# Substitutions in a nanobody against TsaE

The target is the tRNA threonylcarbamoyladenosine biosynthesis protein TsaE from Bacteroidota.

Target sequence: MQIQEFHCPSLSELSETARQVLAYGKERTVWLFEGEMGAGKTTFIKALCGVLGVSQTVQSPTFALVNEYATQAGETVYHFDFYRIKSEIEALDLGVEEYFDSGAYCFVEWPSLIPNLWPPDALLVSIIPNPDDSRTIRVQS

Starting nanobody, numbered sequentially along the chain: EVQLVESGGGLVQAGESLRLSCAASGSTFRIGSSGWYRQPPGKQREGVAAISRSGRILYAESVKGRFAISKANAKNTVYLQMNSLRPEDTAVYYCKVVINYVQYWGQGTQVTVSS

A model of the two together, with the target as the first chain:
């Protein structure tokens, strides 16, 4: 198990922080985002998608649980938000195994609500607000 | 176009069994993940059971040990065997299946369990 931290001093440095984190975690496609509501999970996912070449609007899925984006190179990125999920039955039935096995990046918000469905090699990304409004991005592989 | 046909519902006495089926037609692709949901009278719809493409299964705690989900890939059909039925299992039951990343819902079938 390896832990790496990245410091994001402000929103103006978000894209560069996302580039560094993506370079670090690029061997893993399933990324699990932890952080309290308002910590910046969706904002950071938007930055990661930007680095990957997604030009579409990136926003958390609502009732659909998953959004699909395309990079300019034609690759697929999946963005999950399980905040509204009622049970893991719903996630299993959604076909999360197929998404996780697809080879596409899967950025997952609120993964603690599906604790039994994570692949063993998923990357854990914690977004920790600091008192000065900067963010620490903790990546655990 | 994909169509789901649910069958097997009805009125039964407590302690009896029913087997629900949900057959997908109109697709050359097989069912991947699938599940059963139910809506009891006056309540919100809740998940009952799901089975993934790989055969991984989850059940709601209230039905564990009494209900069994299964699938027949050659028939593109998912089943719910419901044993030891109780009046609180009374609900409209819906299947939901995923075919090639697209979700499809059945129309629902009524299950009524009298005491």

All structures and binding outcomes here are computed predictions, not measurements.

Trial 1. Changing Ser33 to Thr in CDR1 and Ala50 to Trp in CDR2 greatly diminishes predicted binding. In the starting design, our first baseline, Ser33 hydrogen-bonds to the backbone of target Leu92, and Ala50 nestles against target Ile89, Leu92 and Asp93. The variant has no reliable docked structure. Tryptophan plausibly overfills the space, though either substitution could be responsible.

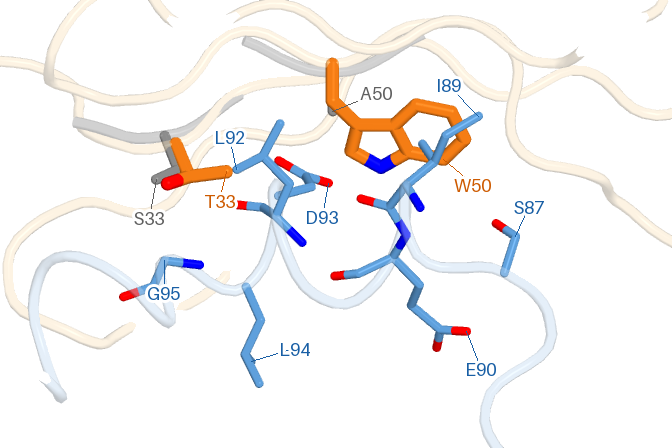
Ser33 to Thr and Ala50 to Trp, overlaid on the baseline pose near Ile89, Leu92 and Asp93, with old side chains gray, new ones orange and target residues blue. These views use one predicted model apiece and draw its polar contacts as dashes; the description keeps to bonds found in a majority of the models.

Trial 2. With Ser33 to Ala in place, predicted binding is stronger than for the baseline. Alanine gives up the hydrogen bond to target Leu92 but still rests against target Asp93. The hydroxyl appears dispensable, although the contacts do not explain the gain. Ala33 joins the baseline.

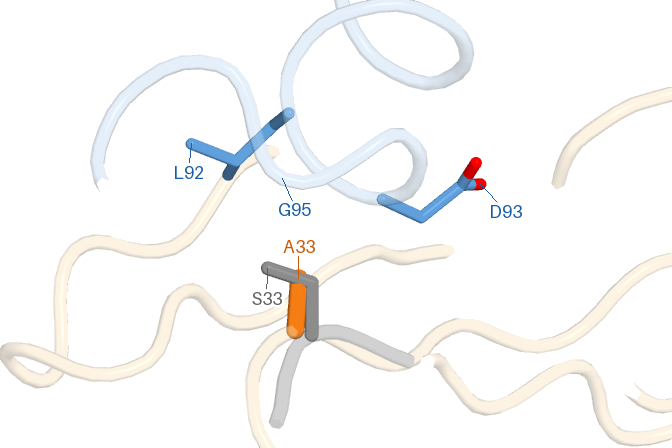
Ser33 to Ala beside target Leu92, Asp93 and Gly95.

Trial 3. The variant with Gly35 to Glu in CDR1 and Ile51 to Phe in CDR2 is predicted to bind far more weakly. Gly35 only grazes target Asp93, as Ile51 does target Leu92, and the variant cannot be placed with confidence. A new carboxylate near Asp93 could be repelled, and phenylalanine may add crowding. Neither is kept.

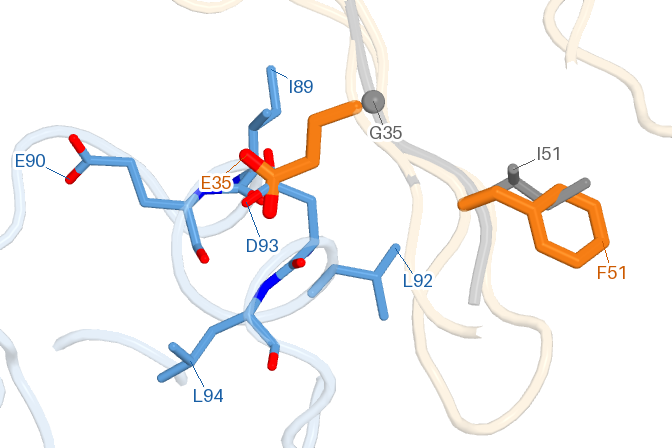
Gly35 to Glu and Ile51 to Phe, overlaid on the baseline pose near target Leu92 and Asp93.

Trial 4. Arg56 to Asn in CDR2, with Val98 to Ile in CDR3, sends predicted binding sharply downward. In the baseline, Arg56 hydrogen-bonds to the backbone of target Asn116, and Val98 lies against target Leu94. No dependable binding mode emerges. Asparagine lacks arginine's reach and charge, which may matter on this acidic surface, but isoleucine's extra bulk could also contribute. The baseline stands.

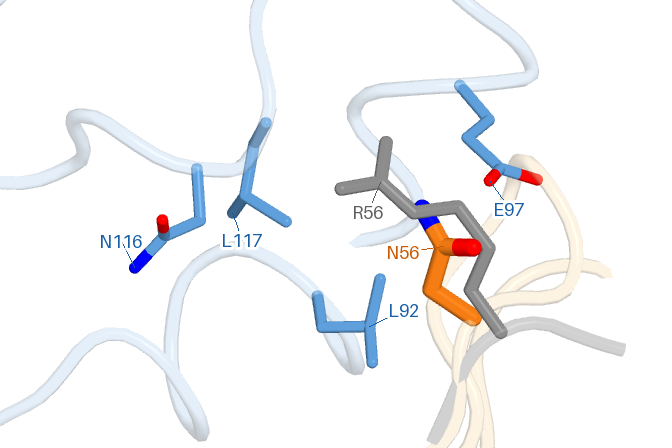
Arg56 to Asn, overlaid on the baseline pose near target Glu97, Asn116 and Leu117.

Trial 5. Carrying Ser52 to Gly in CDR2 and Val98 to Ala, the binder forms a stronger predicted interaction than the baseline. Ser52 loses its packing on target Leu92 and its hydrogen bond to target Glu97, while Ala98 only brushes target Asp93 and Leu94. However, new hydrogen bonds join the binder's Arg53 backbone to Glu97, and its Gln103 to the Leu94 backbone. Smaller residues may let their neighbors settle closer. Both substitutions are carried forward.

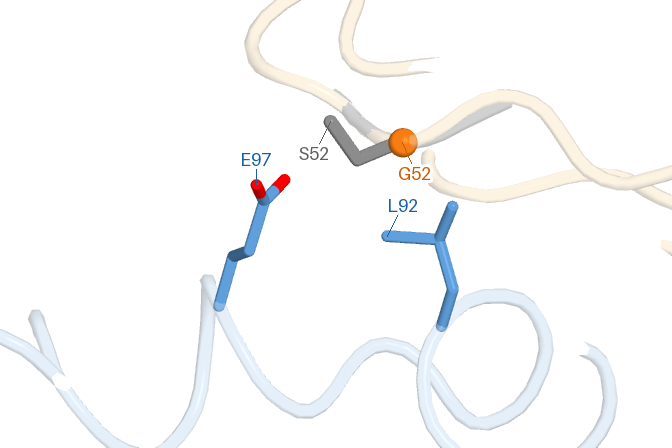
Ser52 to Gly beside target Leu92 and Glu97.

Trial 6. Returning Ala33 to Ser preserves predicted binding. Serine keeps the packing on target Asp93 and adds hydrogen bonds to the backbone at target Leu92, Asp93 and Gly95. These may merely repay the cost of stripping water from the hydroxyl. Alanine's earlier advantage seems to depend on the surrounding sequence, but Ala33 stays.

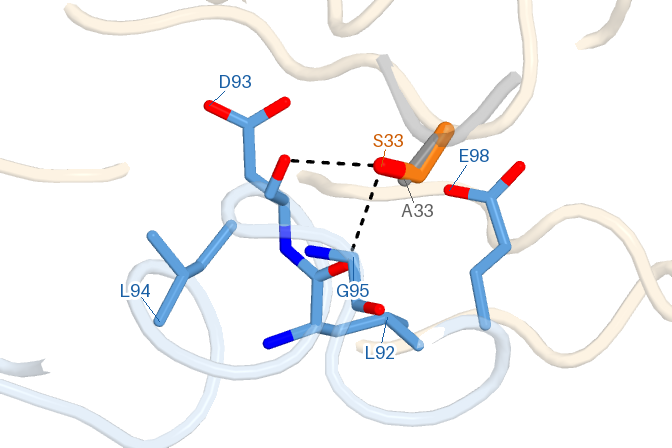
Ala33 to Ser beside target Leu92, Asp93 and Gly95.

Trial 7. With Gly52 to Asn and Arg53 to Tyr in CDR2, predicted binding is much weaker than for the baseline. Asn52 packs against target Leu92 and hydrogen-bonds to target Glu97. Tyr53 retains contact with target Glu98 and hydrogen-bonds to target Asp101. Yet the binder's residues 53 and 54 lose their hydrogen bonds to Glu97, and its Arg56 loses the one to target Asn116. Disrupting this network and removing a positive charge probably outweigh the additions, and the pair is dropped.

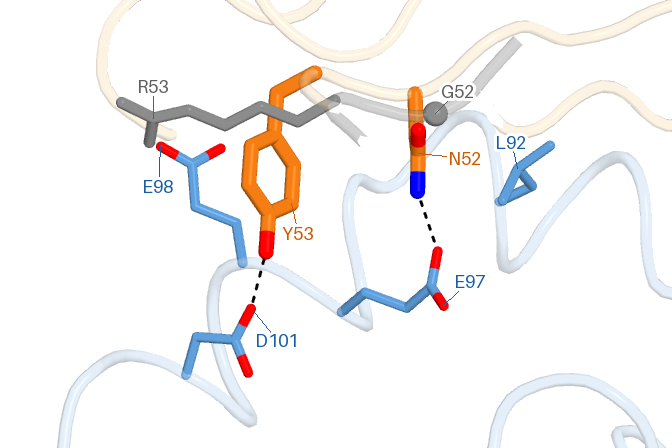
Gly52 to Asn and Arg53 to Tyr beside target Leu92, Glu97, Glu98 and Asp101.

Trial 8. The variant with Gly52 to Tyr and Leu58 to Ile in CDR2 is expected to bind far more weakly. In the baseline, Gly52 skims target Leu92 and Glu97, while Leu58 covers target Glu88, Ile89 and Leu92. The variant's placement is uncertain. The ring may not fit, and isoleucine's different branching may spoil the hydrophobic packing. Both are set aside.

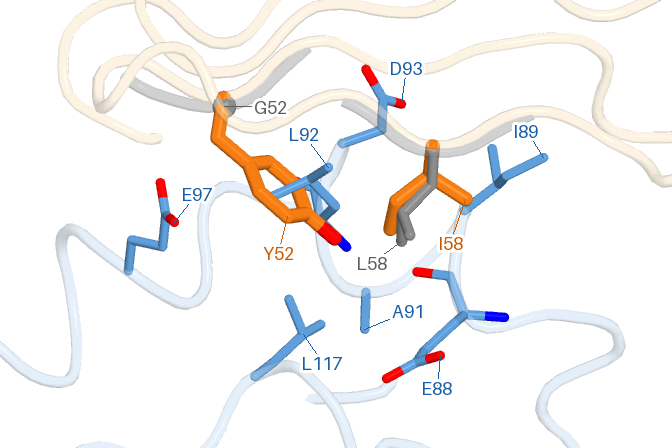
Gly52 to Tyr and Leu58 to Ile, overlaid on the baseline pose near target Glu88, Ile89, Leu92 and Glu97.

Trial 9. For Ile51 to Trp, predicted binding falls steeply. Both residues make only glancing contact with target Leu92, so the contacts offer no explanation. This position usually faces a nanobody's core, where an aromatic ring might distort CDR2, an idea also consistent with trial 3. Ile51 remains.

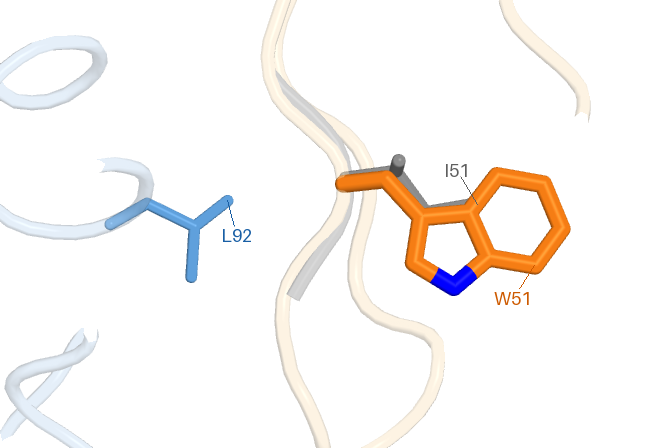
Ile51 to Trp beside target Leu92.

Trial 10. Carrying Gly32 to Ala in CDR1 and Tyr101 to Phe in CDR3, the binder is predicted to bind more strongly than the baseline. Position 32 still just reaches target Glu98, and Phe101 packs against target Glu98 and Tyr99 as tyrosine did. The unchanged contacts leave the gain unexplained, though alanine could stiffen its loop and phenylalanine is easier to bury. Both enter the baseline.

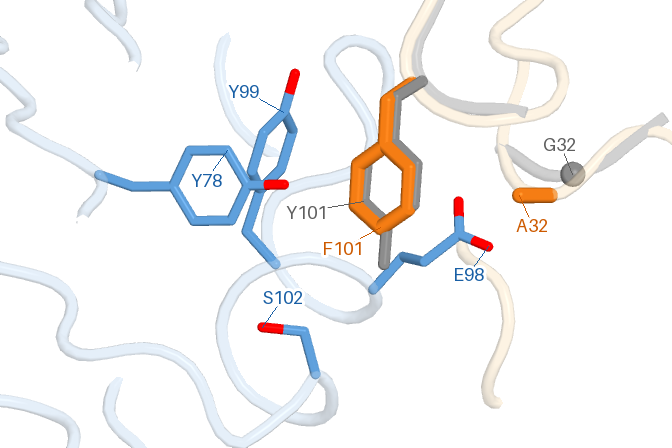
Gly32 to Ala and Tyr101 to Phe beside target Glu98 and Tyr99.

Trial 11. Ala50 to Ser with Gln103 to Met in CDR3 diminishes predicted binding. Ser50 keeps alanine's packing, adds contact with target Asp93 and hydrogen-bonds to the backbone of target Ile89. Met103 still touches target Leu94 but cannot make glutamine's hydrogen bond to its backbone. The binder's framework Gln44 also loses its bond to target Lys86. These losses, or a hydroxyl in a greasy spot, may explain the decline. The baseline is unchanged.

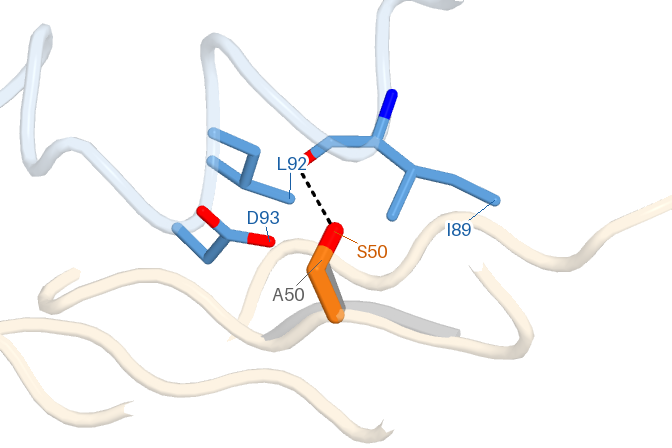
Ala50 to Ser beside target Ile89, Leu92 and Asp93.

Trial 12. With Ile57 to Met in CDR2 and Phe101 to Ser, predicted binding is weaker than for the baseline. Position 57 stays at the fringe of target Leu92. Ser101 trades the ring's packing on target Glu98 and Tyr99 for a hydrogen bond to Tyr99. The binder's Arg30 gains a salt bridge to Glu98, but its Gln44 and Gln103 lose their hydrogen bonds. Losing the ring is a likely cause, though not isolated here. Neither substitution is retained.

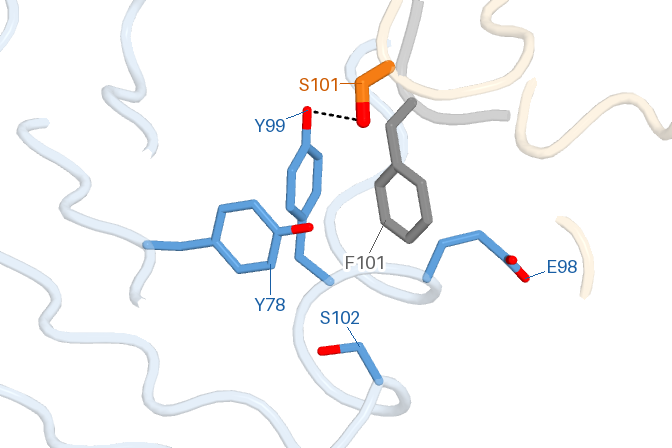
Phe101 to Ser beside target Tyr78, Glu98 and Tyr99.

Trial 13. The variant with Gly52 to Tyr and Arg56 to His is predicted to bind much more weakly. Baseline Arg56 forms a salt bridge with target Glu97, hydrogen-bonds to the backbone of target Asn116 and leans on target Leu117. No trustworthy complex results. Histidine, shorter and mostly neutral, is unlikely to do all this, and Tyr52 may again crowd target Leu92. The baseline holds.

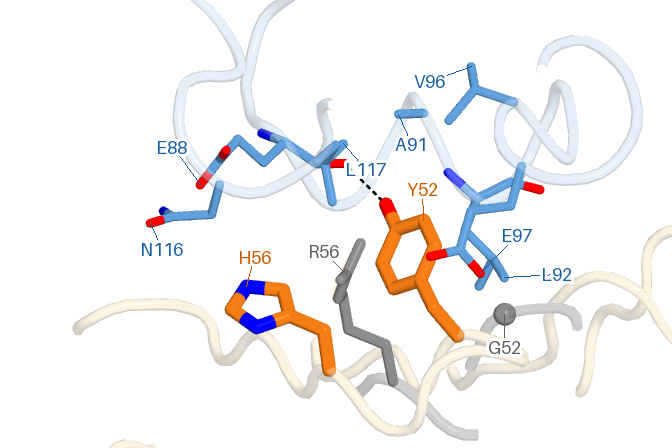
Gly52 to Tyr and Arg56 to His, overlaid on the baseline pose near target Leu92, Glu97, Asn116 and Leu117.

Trial 14. Ala33 to Val with Ser34 to Thr in CDR1 drives predicted binding far downward. Position 33 shifts its packing from target Asp93 to Leu92, and position 34 loses its faint contact with Asp93. The binder's Tyr37 gains contact with target Ile89, but its Ala50 leaves Leu92, and its Ser54 backbone and Gln103 lose hydrogen bonds. The branched side chains may nudge the binder out of position. Both are discarded.

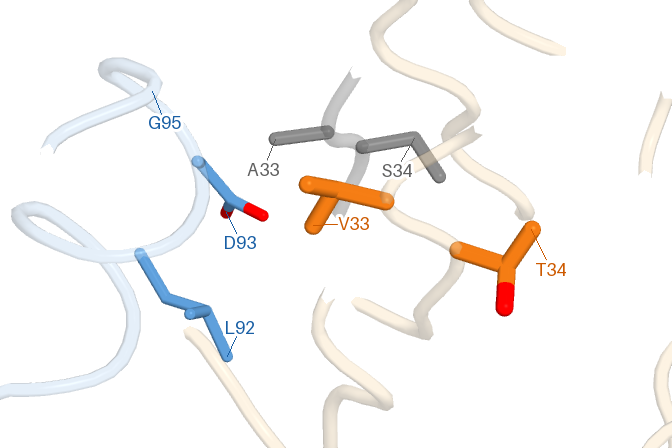
Ala33 to Val and Ser34 to Thr beside target Leu92, Asp93 and Gly95.

Trial 15. Carrying Ser54 to Tyr in CDR2, the binder roughly matches the baseline in predicted binding. Serine's backbone and side-chain hydrogen bonds to target Glu97 give way to packing on Glu97 and target Asp101, with a hydrogen bond to the latter. The exchange appears even, and Ser54 is kept.

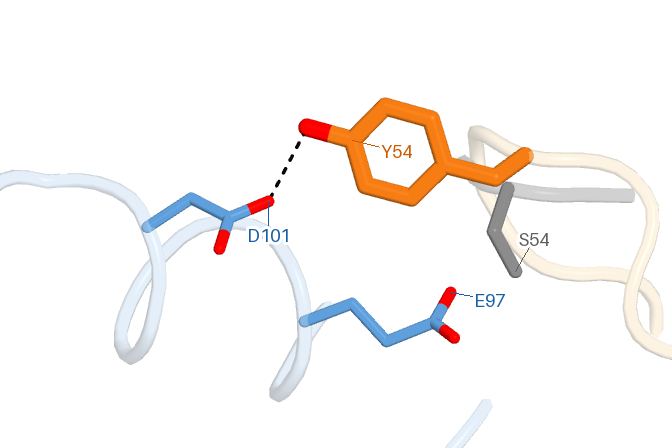
Ser54 to Tyr beside target Glu97 and Asp101.

The best design comes from trial 10 and combines Gly32 to Ala, Ser33 to Ala, Ser52 to Gly, Val98 to Ala and Tyr101 to Phe. Its interface is confidently modelled, and its predicted binding is far stronger than at the start.

Final sequence: EVQLVESGGGLVQAGESLRLSCAASGSTFRIAASGWYRQPPGKQREGVAAIGRSGRILYAESVKGRFAISKANAKNTVYLQMNSLRPEDTAVYYCKVAINFVQYWGQGTQVTVSS

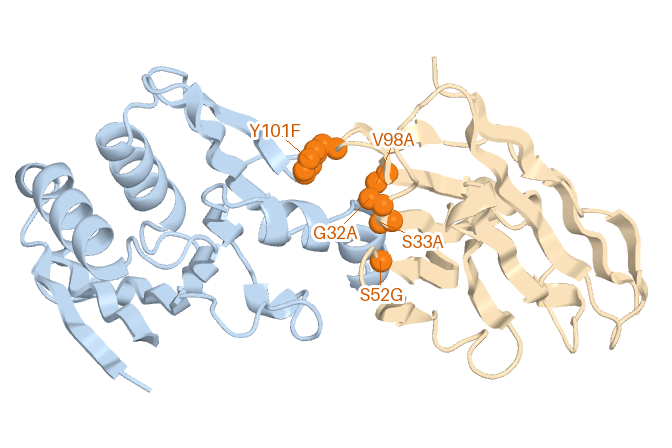
The final complex, with the target pale blue, the binder pale orange and side chains that differ from the start as orange spheres.

The predictions favor a binder that meets TsaE's acidic helical surface with positive charges and hydrogen-bond donors. Binder Tyr37 and Lys96 hold target Asp93, while the Arg53 backbone, Ser54 and Arg56 surround target Glu97. Binder Gln44 and Gln103 add hydrogen bonds to target Lys86 and the Leu94 backbone. Nonpolar Ala50 and Leu58 suit target Ile89 and Leu92, and an aromatic ring at binder position 101 suits target Glu98 and Tyr99.

Small residues are favored at binder positions 33, 50, 52 and 98, whereas 54 accepts tyrosine. The predictions argue against an aromatic residue at 51 and, less firmly because those substitutions came in pairs, against branching at 33 and 34, acid at 35, bulk at 50 or 52, and replacing Arg53 or Arg56.